Editing a nanobody against a bacterial VOC domain-containing protein

The target was a bacterial VOC domain-containing protein: MLDYADATDFRRQHYAFLVSESEFDAALSRIKTAGIAFYADFNRAGRGQINHLYGGRGLYFDDPDGHLLEIITRPYGPTPERWTETPS

The starting nanobody, numbered sequentially along its chain, was: QVKLEESGGGLVQAGGSLRLSCAASGRTYDFNSMGWFRQTPGKERELVAAIRLVDGTTHYADSVKGRFTISRDNAKSTVYLQMNSLKPEDTAVYYCAAFSLPTLRLYWGPGTQVTVSS

The two are predicted to dock like this:
């Protein structure tokens, strides 16, 4: 009872994967064909859009466990680590 | 169908070494990357090391750089984590993970315990 509300507010994990431009194209095509929602940023804004951060392409989508997955075609710059970063 | 199985965990003294292995079976040719995460009770899993399977490009958490080395054997569908100069703060359950672009899924092994005693 006392911890009941705390159990419903866990933070989701975020995982990012570096892919080639051709791998991105194939993945995006599969995402669209499968009807998987994808987003331009980690707050799930820009549904159905990609981003061009860091001079490449990127997109976010949820896995079946509710974790936020990201594919990117260019490495992050001098900015924060993205493999385990949890957006607030 | 996809199965990841870790081995090589155990108890070791600080300053010692361990080598973890993760054997993948099933549709292993679909993986873009594999890696190792670790977790202590009550905390989120954190990335330790990752490797792209096509070209061998590696990435390491700052806390393990210079001490840990990830490698692959694509013919065996296996990745390794060589852990040297182990510290008590490396104590955790270590999970193998693999990302598949065709399925758009991140797969996890059941984990192997690593305990580093002072």
């Amino acid at each position: 009872m006392l911890d009941y509300a705390d159990a419903t507010d866990f933070r989701r994990q975020h995982y990012a994967f570096l892919v080639s431009e051709s791998e991105f194209d194939a993945a995006l095509s599969r995402i669209k064909t499968a009807g998987i929602a994808f987003y331009a940023d980690f707050n799930r804004a820009g549904r159905g859009q990609i981003n061009h951060l860091y001079g490449g392409r990127g997109l976010y989508f949820d896995d079946p466990d509710g974790h936020l997955l990201e594919i990117i075609t260019r490495p992050y710059g001098p900015t924060p680590e993205r493999w385990t970063e949890t957006p607030s | 169908q996809v199965k990841l199985e870790e081995s090589g965990g155990g108890l070791v003294q600080a300053g010692g070494s361990l080598r973890l292995s993760c054997a993948a079976s099933g549709r292993t040719y679909d993986f873009n990357s594999m890696g190792w995460f670790r977790q202590t009770p009550g905390k989120e899993r954190e990335l330790v090391a990752a490797i792209r399977l096509v070209d061998g490009t590696t990435h390491y958490a700052d806390s393990v750089k210079g001490r840990f080395t990830i490698s692959r054997d694509n013919a065996k569908s296996t990745v390794y984590l060589q852990m040297n100069s182990l510290k008590p703060e490396d104590t955790a359950v270590y999970y193998c993970a693999a990302f598949s672009l065709p399925t758009l899924r991140l797969y996890w092994g059941p984990g192997t315990q690593v305990t580093v005693s002072s």

All binding outcomes here were computed from predicted structures, and nothing was measured.

The first design made two CDR3 edits, F99L and P102D. Binder Phe99 had rested against target Phe17 and Ile71, while Pro102 only grazed target Arg30. The model expected improved binding, and this became the parent sequence. Leu99 kept the Phe17 contact, and Asp102 formed a salt bridge with Arg30. Elsewhere, binder Asn32 gained a hydrogen bond to target Glu23, and binder Arg105 a salt bridge to target Asp65. These polar pairings may have helped, though neither edit was tested alone.

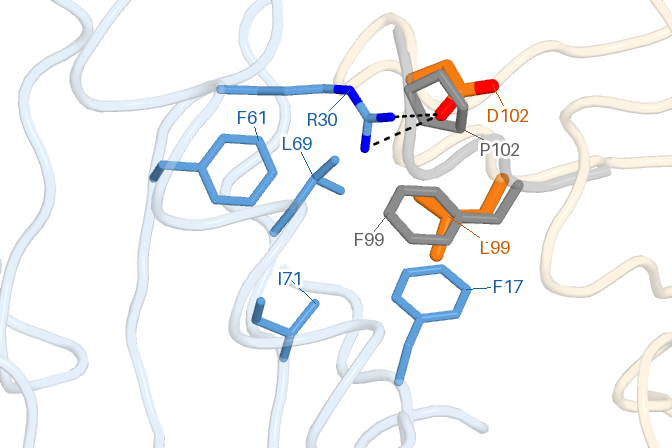
F99L and P102D near target Phe17, Arg30 and Ile71, with old side chains gray, new ones orange and target residues blue. Only one of the repeated predictions is pictured each time, with dashes for its possible hydrogen bonds; some don't hold up in repeat predictions, and the text doesn't count them.

The binder was next changed by L99V, at the leucine touching target Phe17. Predicted binding was impaired. Valine still reached Phe17, but its shorter, beta-branched side chain probably fitted that hydrophobic surface less well.

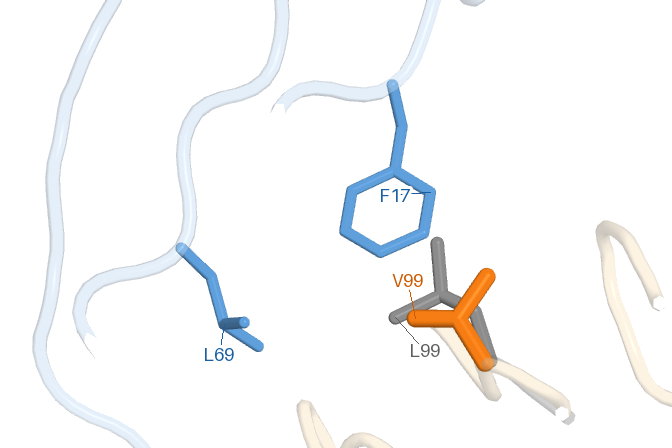
L99V beside target Phe17 and Leu69.

R52T and L106M came together. In CDR2, Arg52 had hydrogen-bonded to the backbone of target Leu18 and paired with target Glu23. In CDR3, Leu106 lay against target Tyr15, Phe17 and Leu69, with a backbone hydrogen bond to Asp63. The complex was predicted to form less readily. The binder shifted, and Met106 kept the leucine's contacts while Thr52 made no stable ones, which suggests position 52 as the cause.

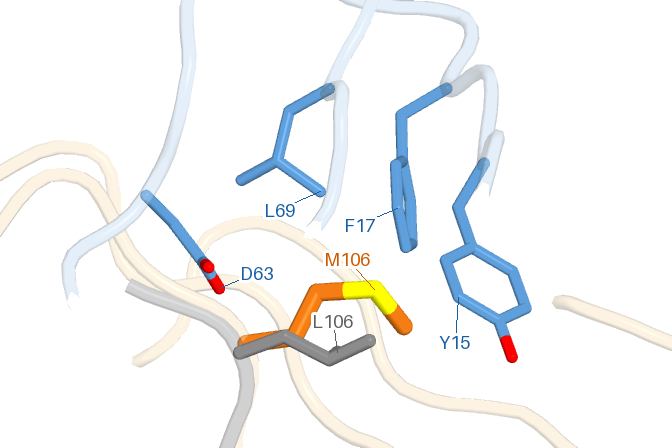
L106M among target Tyr15, Phe17, Asp63 and Leu69.

R52N alone replaced the arginine that spanned target Leu18 and Glu23. Contact with the target was expected to weaken. Asn52 merely brushed Leu18, and was probably too short, as well as uncharged, to supply either polar link.

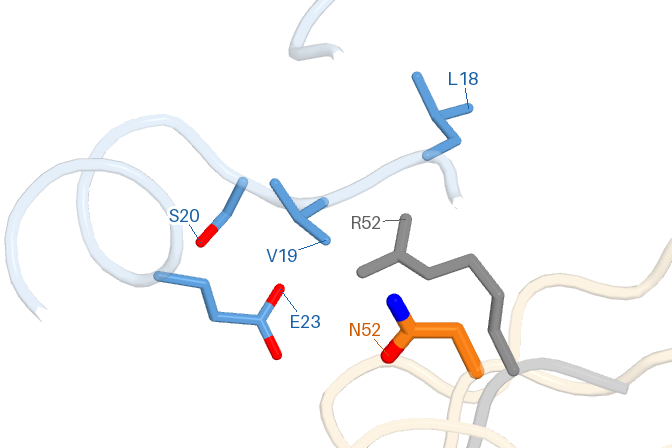
R52N near target Leu18 and Glu23.

R105L replaced the CDR3 arginine that leaned on target Pro64 and paired with Asp65. It was strongly unfavorable for predicted binding. Leucine kept the proline contact but lost the salt bridge, and the binder moved, breaking the polar links of its Arg52 and the bond from its Leu106 to target Asp63. The charge pair may therefore have positioned the whole loop.

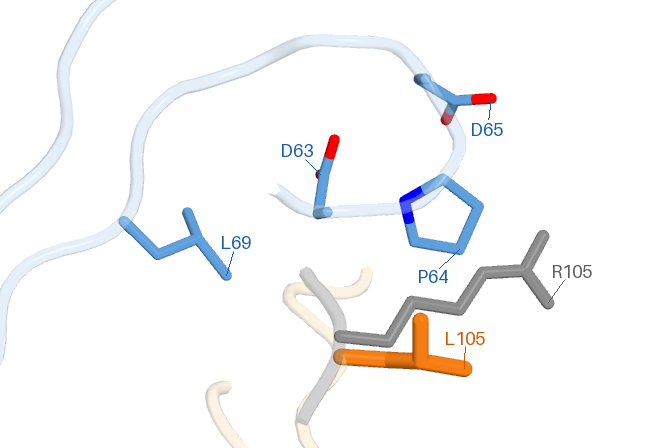
R105L beside target Asp63, Pro64 and Asp65.

L104W changed a CDR3 leucine nestled among target Arg30, Ile31 and Phe61. The prediction pointed to a far worse binder. No reliable placement emerged, so new contacts could not be read. Tryptophan was plausibly too bulky for this space between a helix and a strand.

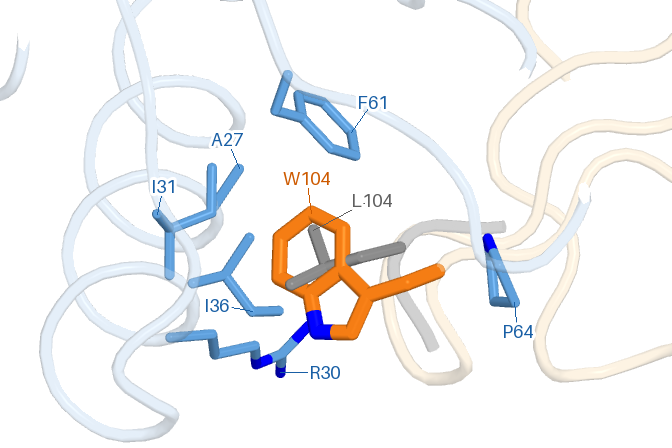
L104W among target Arg30, Ile31 and Phe61.

L104I and L106T altered two binder leucines, the first facing target Ile31 and Phe61, the second target Tyr15, Phe17 and Leu69. The model expected greatly diminished binding and could not settle the nanobody in place. Both replacements branch near the backbone, and threonine is also smaller and polar, so either could have spoiled the hydrophobic fit.

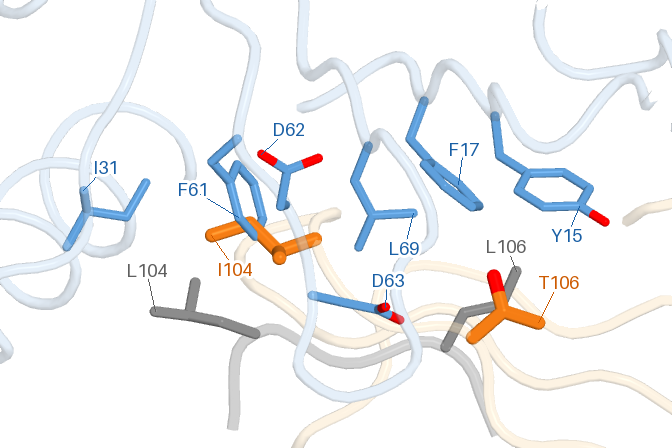
L104I and L106T laid onto the parent's pose, with target Tyr15, Phe17, Ile31 and Phe61.

The binder was then changed by L106Y, at the leucine lying on target Tyr15, Phe17 and Leu69. Severe impairment of predicted binding followed, with no trustworthy arrangement of the complex. One possible reason is the tyrosine hydroxyl, which is costly to bury without a hydrogen-bonding partner.

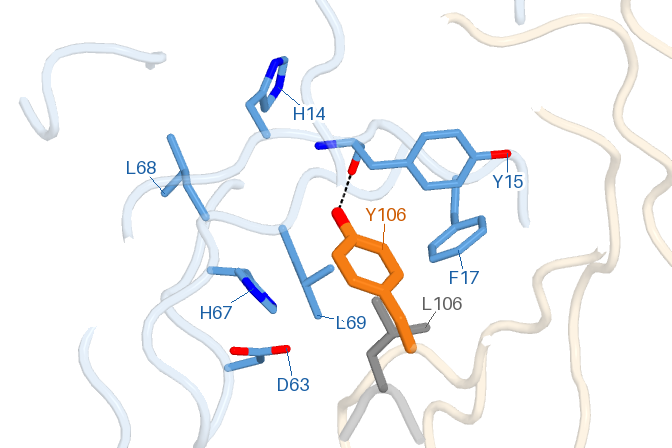
L106Y near target Tyr15, Phe17, His67 and Leu69.

S33V and D102V replaced a CDR1 serine that skimmed target Phe17 and Trp83, and the aspartate paired with target Arg30. The modelled complex formed about as readily, and the parent sequence was kept. In a shifted pose, Val33 settled against Phe17, while the Arg30 salt bridge vanished and binder Arg52 let go of target Leu18. Gains and losses may have cancelled.

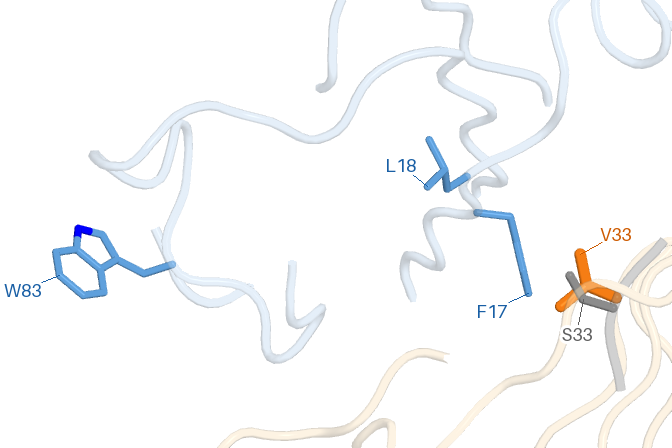
S33V beside target Phe17, Leu18 and Trp83.

D102S and R105L replaced the binder's salt-bridge partners for target Arg30 and Asp65. The association was expected to weaken sharply. Ser102 hardly reached Arg30, and Leu105 retained only target Pro64. The binder shifted and lost the same additional links as with R105L alone, so that edit was probably enough to explain the result.

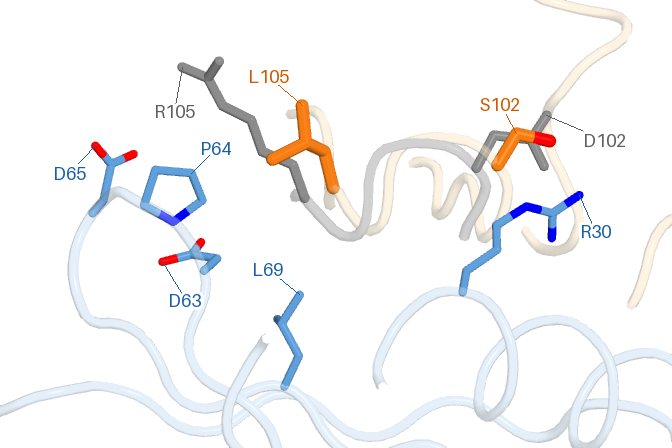
D102S and R105L near target Arg30, Pro64 and Asp65.

L101G and L106Y changed a CDR3 leucine touching target Ala27 and the one on target Tyr15, Phe17 and Leu69. The pair was highly unfavorable for computed binding and left the binder's position uncertain. Glycine removes a side chain and may loosen the loop, but L106Y had done great harm by itself, so the glycine's share was unknown.

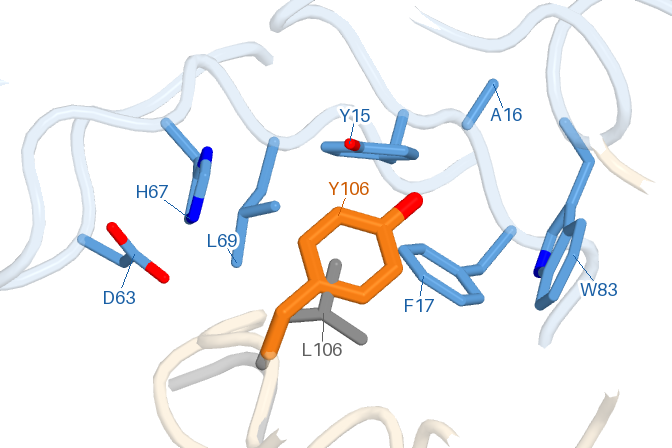
L106Y laid onto the parent's pose, with target Tyr15, Phe17, Leu69 and Trp83.

N32D and S33T both fell in CDR1, where Asn32 had hydrogen-bonded to target Glu23 and Ser33 lightly touched target Phe17 and Trp83. This was predicted to be a worse binder. Thr33 gained packing against Phe17, but Asp32 put a negative charge beside Glu23, and binder Leu106 lost its bond to target Asp63. Repulsion between the carboxylates was a likely contributor.

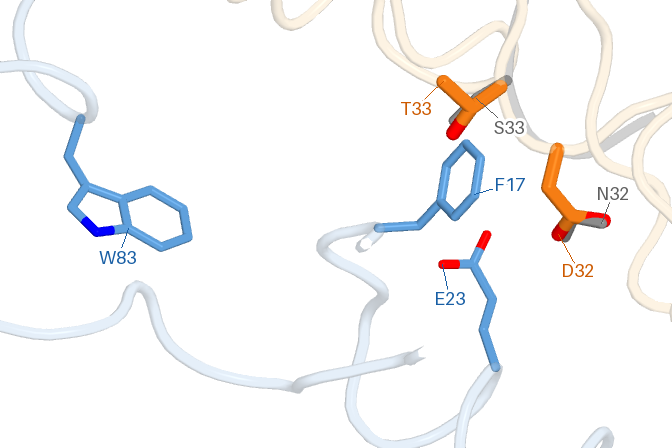
N32D and S33T near target Phe17, Glu23 and Trp83.

Given L99R, at the binder leucine resting on target Phe17, the model expected much poorer binding. It found no dependable pose. A long, charged side chain presumably could not be accommodated against this nonpolar part of the target's strands.

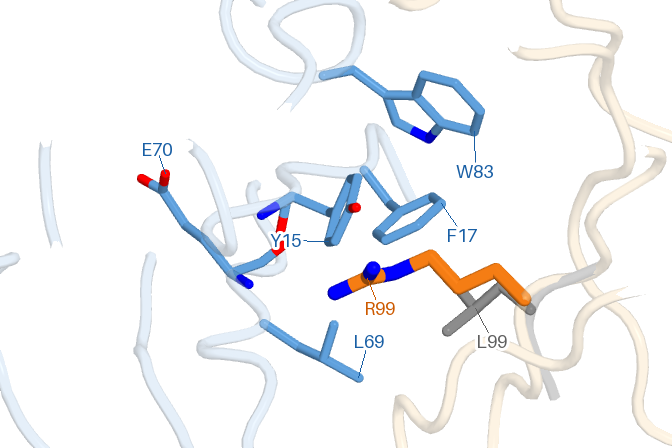
L99R laid onto the parent's pose, with target Tyr15, Phe17 and Leu69.

The next design combined S33I and M34L in CDR1. Ser33 had only faint contact with target Phe17 and Trp83, and binder Met34 had no consistent target contact. Predicted binding was enhanced, and both edits joined the parent sequence. Ile33 pressed against Phe17, while Leu34 stayed out of the interface. Target Glu23 gained contact with binder Leu101 but lost its salt bridge to binder Arg52. Better hydrophobic cover of Phe17 is a plausible reason, although an internal effect of Leu34 cannot be excluded.

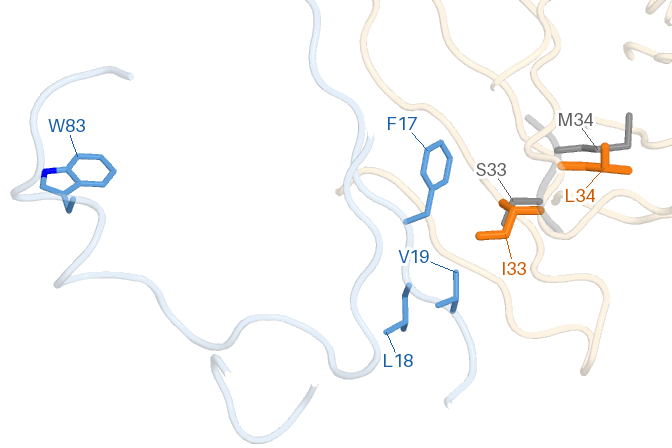
S33I and M34L with target Phe17, Leu18 and Trp83.

L101S replaced a binder leucine that now touched target Val19, Glu23 and Ala27. The complex was predicted to form far less readily, and its geometry was uncertain. Small, polar serine probably left this patch on and beside the target helix uncovered.

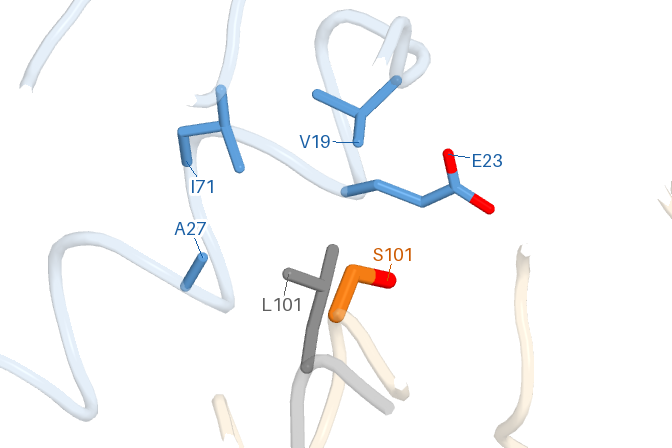
L101S near target Val19, Glu23 and Ala27.

When L101Q was applied to the same leucine on target Val19, Glu23 and Ala27, binding was expected to weaken greatly. Again the binder could not be placed reliably. Glutamine offers more length than serine, so the site seemed to need nonpolar character as well as reach.

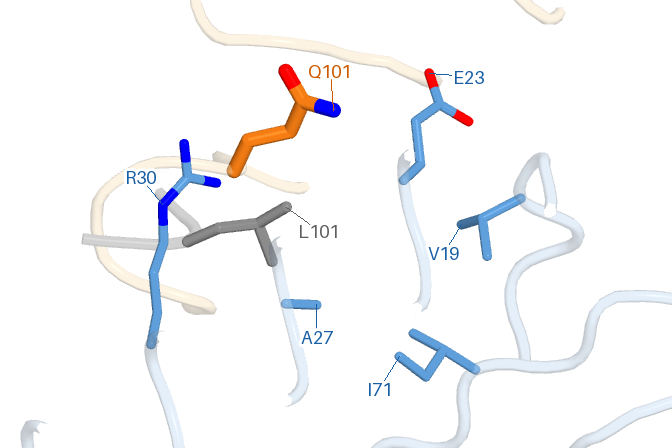
L101Q near target Val19, Glu23, Ala27 and Arg30.

L106F exchanged the binder leucine on target Tyr15, Phe17 and Leu69 for an aromatic residue. It was favorable for predicted binding and entered the parent sequence. The pose shifted, with Phe106 keeping those contacts and the backbone bond to target Asp63 while also reaching target Trp83. Binder Trp108 gained a hydrogen bond to target His67. The ring probably filled this aromatic site more fully. That points to the hydroxyl as tyrosine's problem, although tyrosine was tried on an earlier parent sequence.

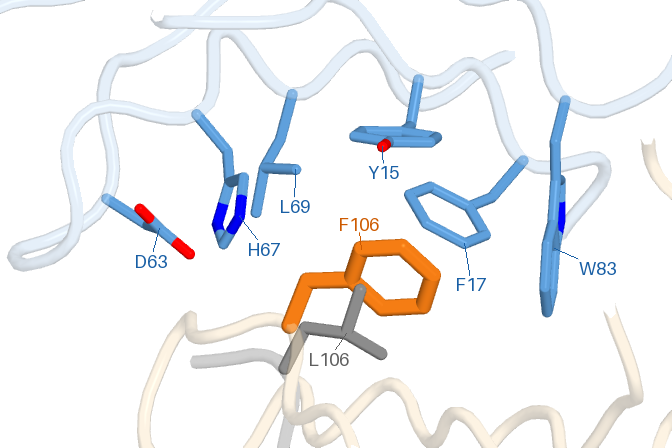
L106F among target Tyr15, Phe17, Leu69 and Trp83.

N32W and L99V replaced the asparagine bonded to target Glu23 and the leucine on target Phe17. The prediction marked this as a far worse binder. Trp32 found no steady partner, Val99 still touched Phe17, and binder Trp108 lost its bond to target His67. Valine had been unfavorable before, and losing the Asn32 hydrogen bond may have added to the cost.

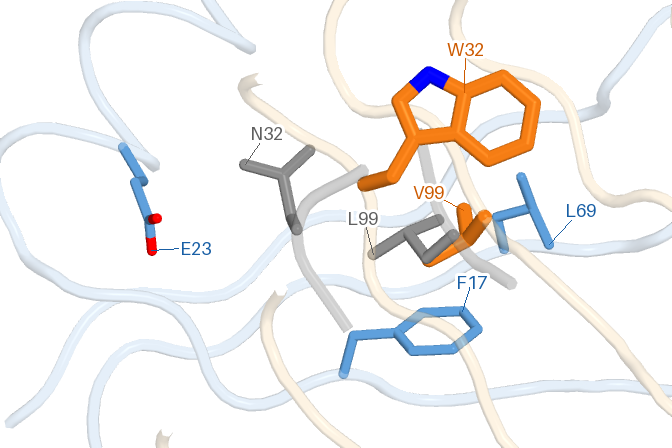
N32W and L99V near target Phe17, Glu23 and Leu69.

The best design carried S33I, M34L, F99L, P102D and L106F. Its interface was modelled with confidence, and it was predicted to bind far better than the start: QVKLEESGGGLVQAGGSLRLSCAASGRTYDFNILGWFRQTPGKERELVAAIRLVDGTTHYADSVKGRFTISRDNAKSTVYLQMNSLKPEDTAVYYCAALSLDTLRFYWGPGTQVTVSS

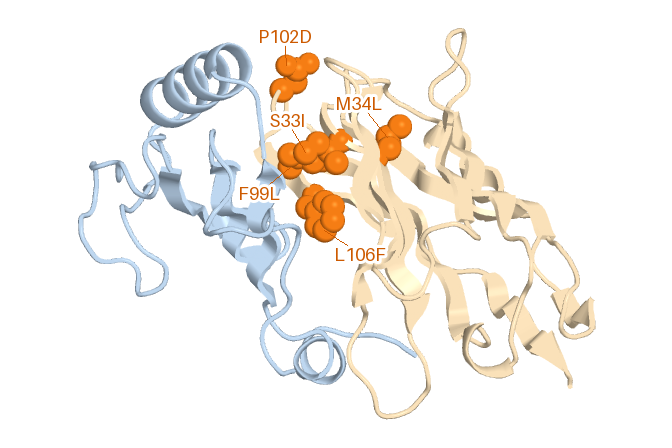
The final complex, with the target pale blue, the binder pale orange and side chains that differ from the start as orange spheres.

Overall, the predictions favored nonpolar cover for the target's Tyr15, Phe17, Leu69 and Trp83. On the binder this meant phenylalanine at 106, leucine at 99 and isoleucine at 33 (tested only with Leu34), supported by framework Phe37, Leu47 and Trp108. Along the target helix, they favored leucines at binder positions 101 and 104.

Around that core, they favored matched polar partners: binder Arg105 for target Asp65, binder Asn32 for target Glu23 and, less certainly, binder Asp102 for target Arg30. Arginine fared better than shorter residues at binder position 52, although it was not among the final interface contacts. The binder changes they disfavored were polar residues at 101, tyrosine at 106, tryptophan at 104, valine or arginine at 99, leucine in place of the charge at 105 and, probably, an acid at 32 beside the target's Glu23.